# Engineering an antibody Fv against a rhodanese domain-containing protein

The target was a bacterial rhodanese domain-containing protein: MEHISADELHNRVANLSSEDLILDVRSPSEFNEGHIEGAQNTPHEEVTSEVDGLKTYKTVYVHCKMGGRAKMAAEALEGAGLENIVCVSDGGMQRWTDMGWPMVK

The starting Fv, with each chain numbered sequentially, was: VH: EVQLVESGGGLVQPGGSLRLSCAASGFTFDFNPMHWVRQAPGKGLEWVASILAFIGRTSYADSVKGRFTISADTSKNTAYLQMNSLRAEDTAVYYCAREFLDEDDDDDDDGLYLYWGQGTLVTVSS VL: DIQMTQSPSSLSASVGDRVTITCRASQSIYNFLAWYQQKPGKAPKLLIYSQGSLASGVPSRFSGSRSGTDFTLTISSLQPEDFATYYCQQDNPLYPLTFGQGTKVEIK

This is the structural model for those sequences.
């Protein structure tokens, strides 16, 4: 699967369409404190329950706070048969917050 | 609460075989990779093999390819290392290790780290 | 494979000294770098994960930092219990685990 940084995700965000999904695998509490607009939240422990729905997207960008949960979630999803994954494995919402990039609540 | 217990080490002649086990407790065997890492006497740490048990993905160091096979039994929370065609240079303490996420709320990092067993000694000698 | 080049291979130091150990990765490993301490006859013990996060129960005199593919473990004031061998370890998802060759910290 492809691996990108949070900076690369930020560069791509303006060009994503409704065919793409940003999947935030942090806790619901972290998500509610601020997240990328349009992101869906599924905690990393629960991601395999969503595989069938995730297969409908062209590309699923998996991210978390700093990359660790994203790596685990992306590997679990790949093992459950998802093939359209891009893992945000260097940074995440910590980098997003540090750079002051747009977020919603 | 998490424990990894290696077993199956011992003395074996060159060309012989051993099967190592890594029994895990305190967590459910899941998507997290399990690894075998060895350390020859007076030497550094050397990765040997990895498995993602849910998907059956395995990988091996070049020094052991074709001789060693990593496997897992998720119903027993146990990983295995089948070692065939053993050589003197395979003499080492063999550790099993599992990747963990830091789950402590005070540490908001998505950190991955290895949790280690205590090791089992394999000696390959005539 | 990703090579981890760790330096120095050994050093001698006194209690109270500032100690710096470096690892260089041959390719990007993102933030997936850990530092371990190992004493003779024992399994490695985690010190630092995610390049700079301090593991639970590890004294604040230990710190880690990153500049690109260069990673540093610093012990700000060496204590008697810190005489050990230190290893860096990378876990980039695209590559097998690799370790630095180790740095033995000895009493001067």

All structures and binding effects described here were computed, and none was measured.

## CDR-L3 and the heavy-chain loops

Engineered into the starting design, heavy F31V + light P93T + light L94A loosened predicted binding. These substitutions shrank hydrophobic side chains in CDR-H1 and CDR-L3 and removed a proline from the latter. Neither design could be placed reliably on the target, so contacts offered no explanation. The starting design remained the template, the best design so far on which each mutant was built.

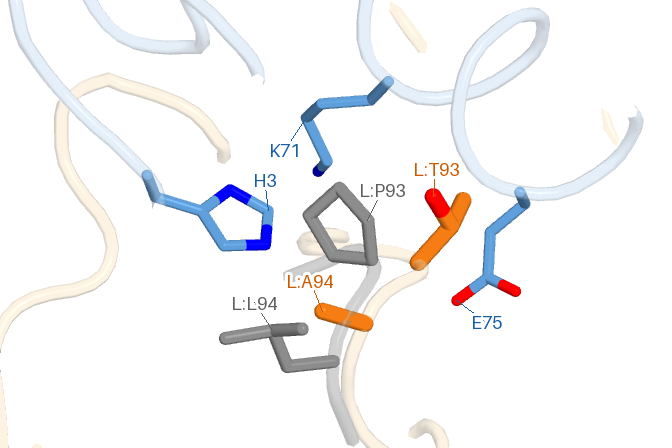
Light P93T + light L94A, with the old binder laid onto the new pose, showing old side chains in gray, new ones in orange and target H3, K71 and E75 in blue. These views use one predicted model apiece and draw its polar contacts as dashes; a bond that most other predictions lack is treated as absent in the text.

With light D91Y made, binding was expected to be compromised. A bulky aromatic ring replaced a small acid in CDR-L3, but the binding geometry stayed uncertain, as did the cause.

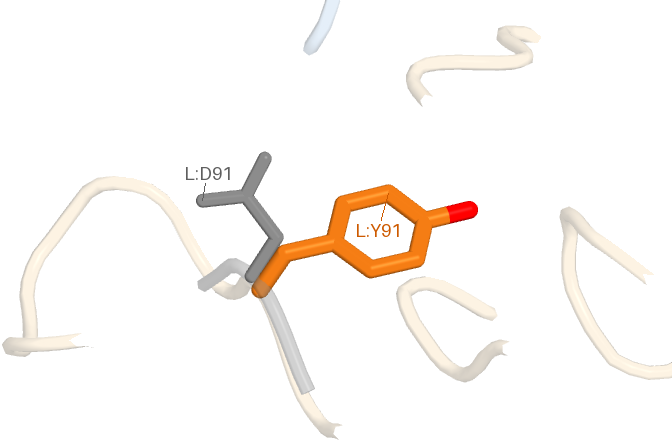
Light D91Y, with the old binder laid onto the new pose and no target residue near enough to draw.

Introducing heavy F31Y + heavy L112E + light L94W decreased predicted affinity. The mutant added a hydroxyl to CDR-H1, a charge to CDR-H3 and bulk to CDR-L3. It too lacked a dependable pose, and no substitution could be singled out.

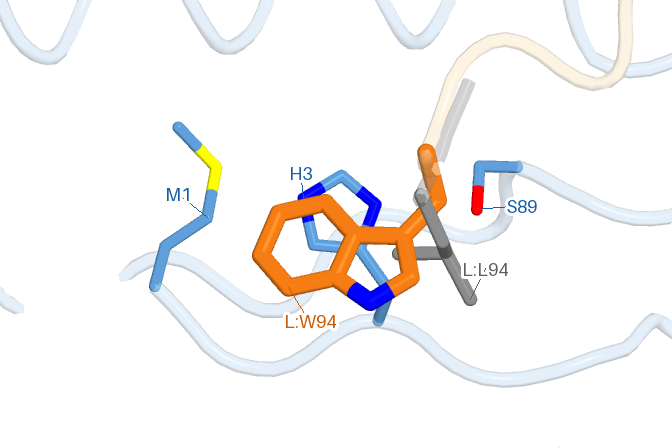
Light L94W near target M1, H3 and S89, with the old binder laid onto the new pose.

In the case of light N92L, modelled binding improved, and this mutant became the template. Exchanging a polar amide for a hydrophobic side chain in CDR-L3 gave a credible pose, yet the leucine only grazed target K71. Its benefit may therefore have been indirect, perhaps through the shape of the loop.

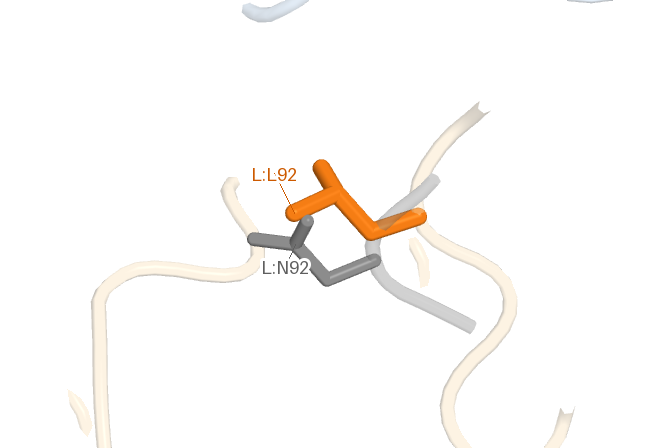
Light N92L, with no target residue near enough to draw.

## Around target C64–R69 and K71

When the template underwent heavy D110E + light Y30A + light L94V, the complex was predicted to form far less readily. Heavy D110 in CDR-H3 had nestled against the target's C64–R69 segment, hydrogen bonding to the backbone of K65, M66 and G67 and forming a salt bridge with R69. Light Y30 in CDR-L1 had lain against target H3, S89 and D90, and light L94 against target M1, E75 and E78.

The mutant had no reliable pose. Glutamate kept the charge but may have been too long for the backbone hydrogen bonds, although trimming the light-chain side chains could also have caused the loss.

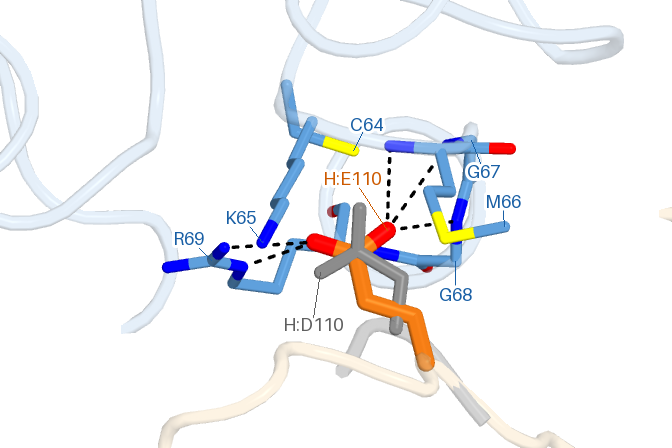
Heavy D110E beside target C64, K65, M66, G67, G68 and R69.

The computed effect of heavy E99W on binding was strongly unfavorable. This CDR-H3 glutamate had formed a salt bridge with target K71, whereas the mutant could not be positioned with confidence. The lost charge, the bulk of the indole, or both may have been responsible.

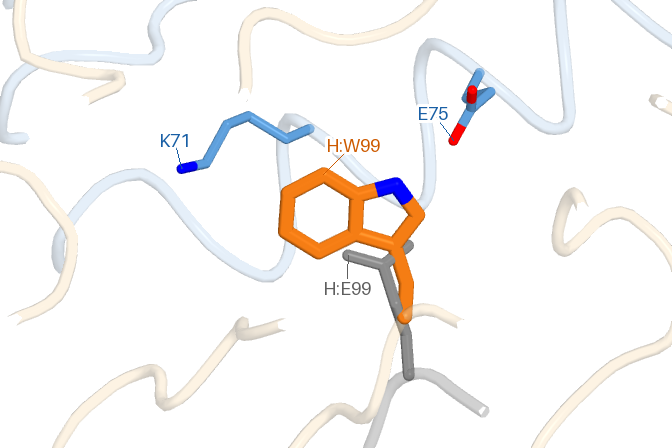
Heavy E99W near target K71 and E75.

Built into the template, heavy D110Y + light Y30L + light D91V greatly loosened modelled binding. The mutant lacked the carboxylates that had paired heavy D110 with target R69 and light D91 with target K71, as well as the light Y30 ring, and its pose was unresolved. This was consistent with a basic patch preferring acidic partners, though the effects could not be separated.

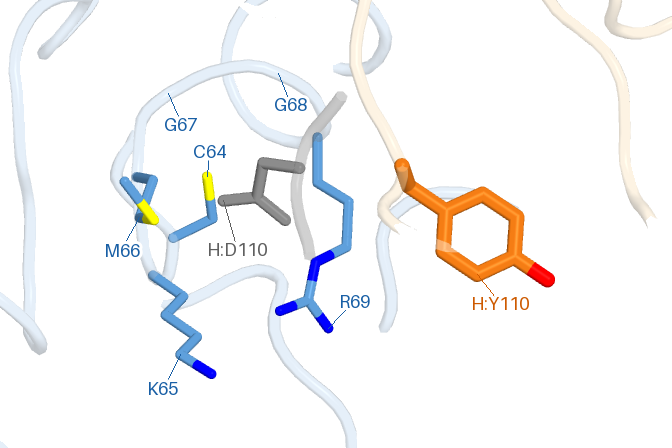
Heavy D110Y beside target C64–R69, with the mutant laid onto the template's pose.

## Side-chain packing in CDR-L3, CDR-H3 and CDR-L1

Making light L92G was predicted to compromise binding. Although the leucine had hardly reached target K71, the pose became uncertain without it. Glycine may have left the loop too flexible or too poorly supported.

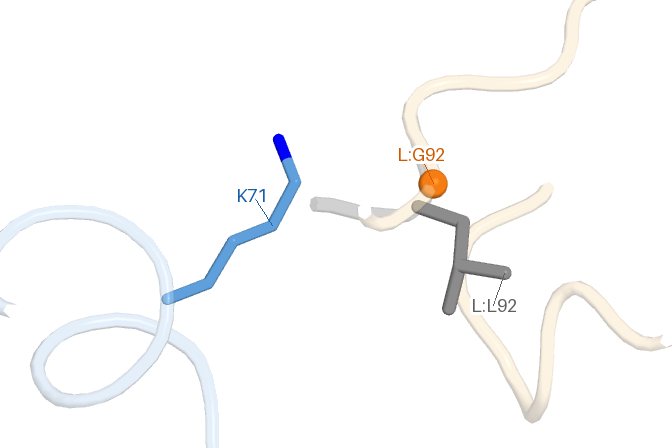
Light L92G near target K71.

Introducing heavy L112Y decreased computed affinity. This CDR-H3 leucine had rested on G68, K71 and M72 of a target helix, and no convincing pose emerged with tyrosine. The longer, rigid ring may have fitted poorly against that surface.

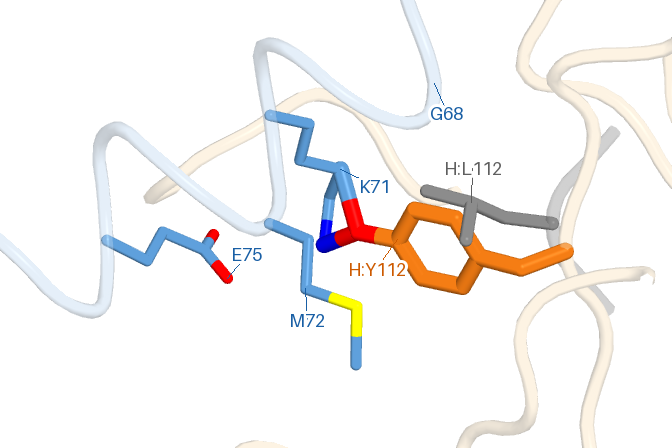
Heavy L112Y beside target G68, K71, M72 and E75.

As for heavy G111Y + light F32W + light Y95F, predicted binding improved greatly, and all three substitutions joined light N92L in the template. Light F32 in CDR-L1 had packed against target G67, K71 and S89. Tryptophan covered target G67, G68 and K71 and hydrogen bonded to the backbone of S89. Glycines leave room for a broad ring, and an indole offers a hydrogen-bond donor that phenylalanine lacks.

Heavy Y111 brushed target M66, where glycine had made no lasting contact, while light Y95F traded a faint touch on target H3 for one on E75. Elsewhere, light L94 gained packing on target K71 and M72. Heavy E99 lost its salt bridge to target K71, heavy L112 its packing on that lysine, and light Y30 its packing on target S89. The tryptophan offered a plausible explanation for the gain, but no mutant isolated it.

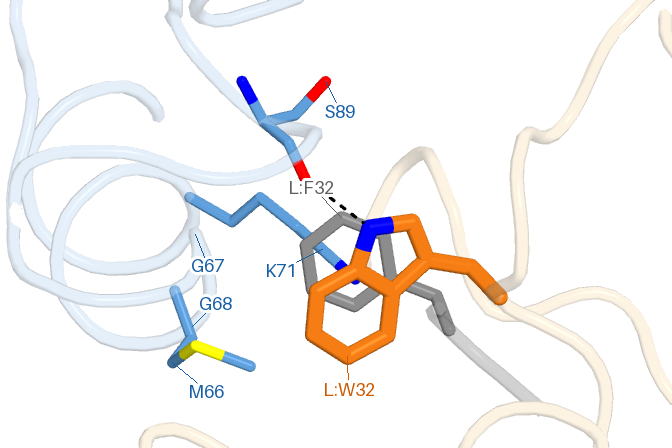
Light F32W beside target M66, G67, G68, K71 and S89.

## The target's N-terminal loop, K65 and the adjoining helix

When the new template underwent light L92Y, the complex was expected to form less readily. Leucine now packed against target H3 and hydrogen bonded through its backbone to target K71. Tyrosine kept both interactions and also reached target S89.

Heavy D109 gained a salt bridge with target K65, light W32 a hydrogen bond to target D90, and light P93 packing on target H3. However, light Y30 lost its hydrogen bond to the target H3 backbone and its packing on I4. Those losses may have outweighed the gains, but the contacts did not settle the question.

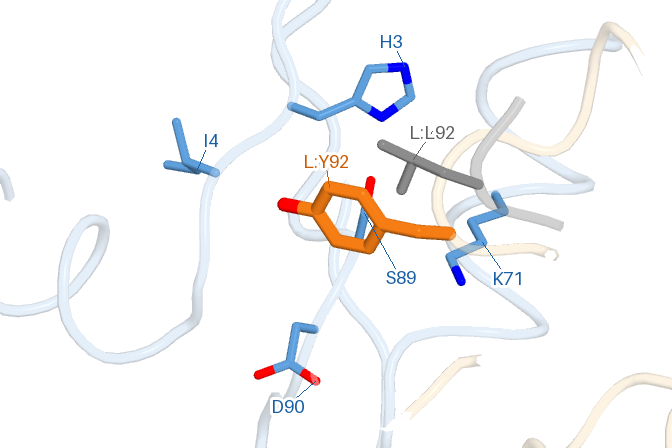
Light L92Y among target H3, I4, K71, S89 and D90.

The predicted effect of heavy D108K + heavy L112P + light L92A was highly unfavorable. Heavy D108 in CDR-H3 had formed a salt bridge with target K65 while lying near the like-charged target E30. Lysine reversed that charge, proline constrained the backbone where heavy L112 had met target G68 and M72, and alanine shortened the side chain lying on target H3. With no trustworthy pose, any of these could have contributed.

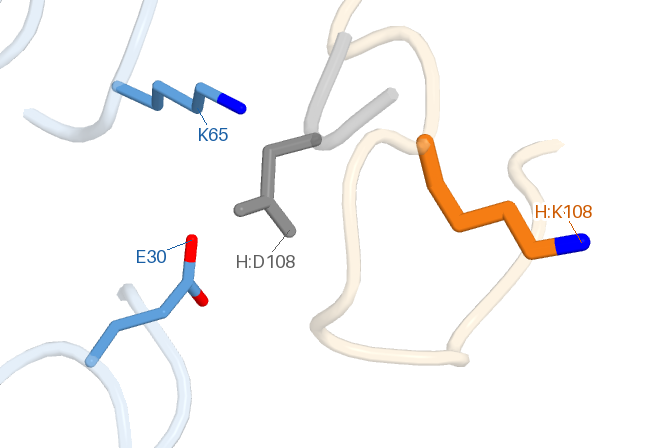
Heavy D108K near target E30 and K65.

Engineered into the template, heavy L112I sharply loosened predicted binding. Isoleucine retained the packing on target G68 and M72 and added K71. In CDR-H2, heavy L52 gained contact with target A76 and heavy R57 lost contact with target G79, while light Y30 left target I4. These modest shifts did not explain so large a loss, although branching nearer the backbone may have strained the loop.

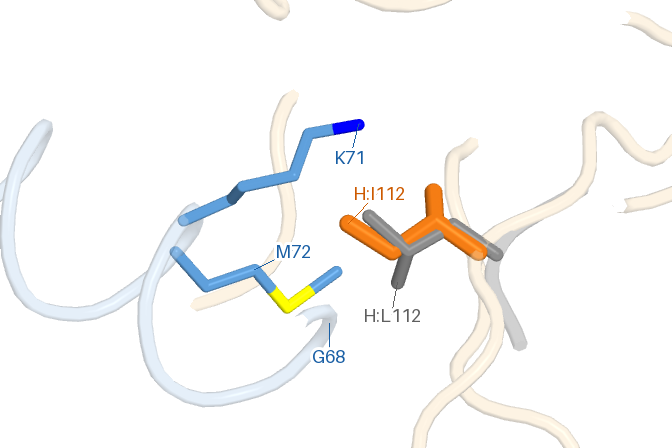
Heavy L112I against target G68, K71 and M72.

With light L92S made, binding was expected to be severely compromised. The packing on target H3 and the backbone hydrogen bond to target K71 gave way to an uncertain pose. Since asparagine, glycine and tyrosine had also fared worse than leucine, the position appeared to prefer a medium-sized hydrophobic side chain.

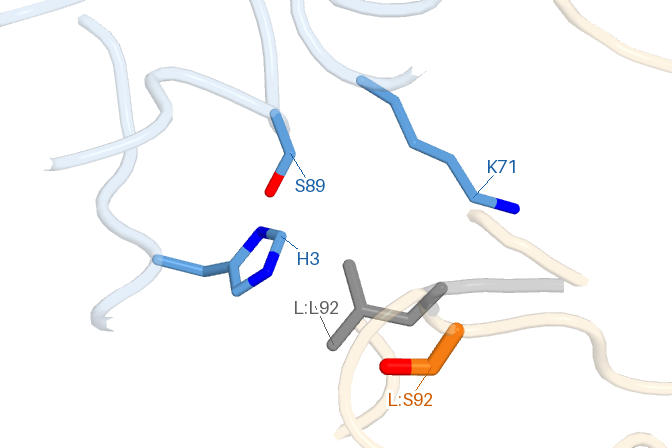
Light L92S near target H3, K71 and S89.

Introducing heavy D107A + light Y30I + light P93K greatly decreased modelled affinity. Light Y30 had hydrogen bonded to the target H3 backbone and packed against I4 and D90, but isoleucine kept only the D90 contact. Heavy D107A removed a marginal CDR-H3 contact with target K65, and light K93, like the proline, merely skimmed target E75. Light L94 also lost its packing on target K71, while heavy D108 no longer lay close to target E30. Losing the tyrosine was a plausible cause, though it was never tested alone.

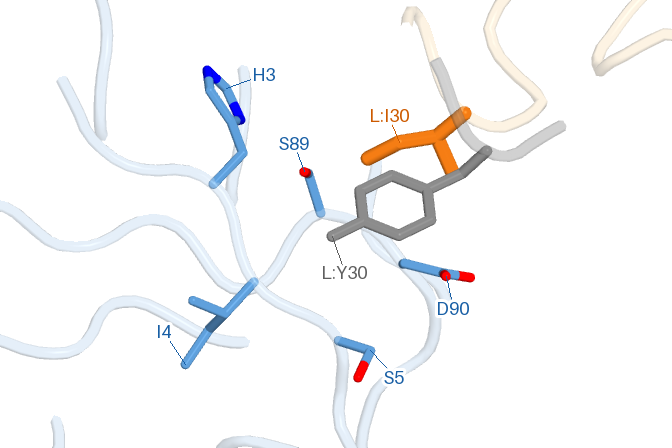
Light Y30I among target H3, I4, S5, S89 and D90.

## The interface as a whole

The best design carried heavy G111Y + light F32W + light N92L + light Y95F. It was predicted to bind far better than the starting design, with moderate confidence in its modelled interface.

Its sequence was: VH: EVQLVESGGGLVQPGGSLRLSCAASGFTFDFNPMHWVRQAPGKGLEWVASILAFIGRTSYADSVKGRFTISADTSKNTAYLQMNSLRAEDTAVYYCAREFLDEDDDDDDDYLYLYWGQGTLVTVSS VL: DIQMTQSPSSLSASVGDRVTITCRASQSIYNWLAWYQQKPGKAPKLLIYSQGSLASGVPSRFSGSRSGTDFTLTISSLQPEDFATYYCQQDLPLFPLTFGQGTKVEIK

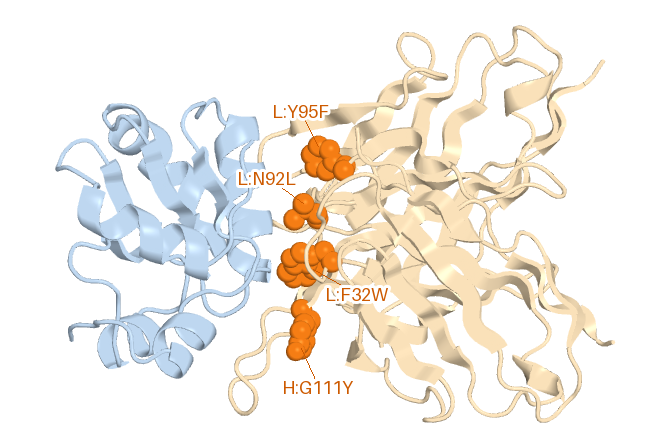
The final complex, with the target in pale blue, the binder in pale orange and side chains that differ from the start as orange spheres.

The predictions favored an acidic CDR-H3 facing target K65 and R69, with heavy D108 pairing with the lysine and heavy D110 engaging both the arginine and the nearby backbone. Hydrophobic heavy F31, heavy L101, heavy L112 and light L94 gathered around target M72. Heavy F54 and I55 covered target A76, and heavy R57 paired with target E75 and E78, although these CDR-H2 positions were never varied.

On the light chain, the favored design had leucine at 92 and aromatic side chains able to hydrogen bond at 30 and 32, while the backbones of D91 and L92 held target K71. The predictions argued against small, polar or aromatic replacements for light L92, against tyrosine or even isoleucine in place of heavy L112, and against bulky rings at heavy E99 or light D91. Replacing heavy D110 or light Y30 was also disfavored, though only ever tested alongside other substitutions.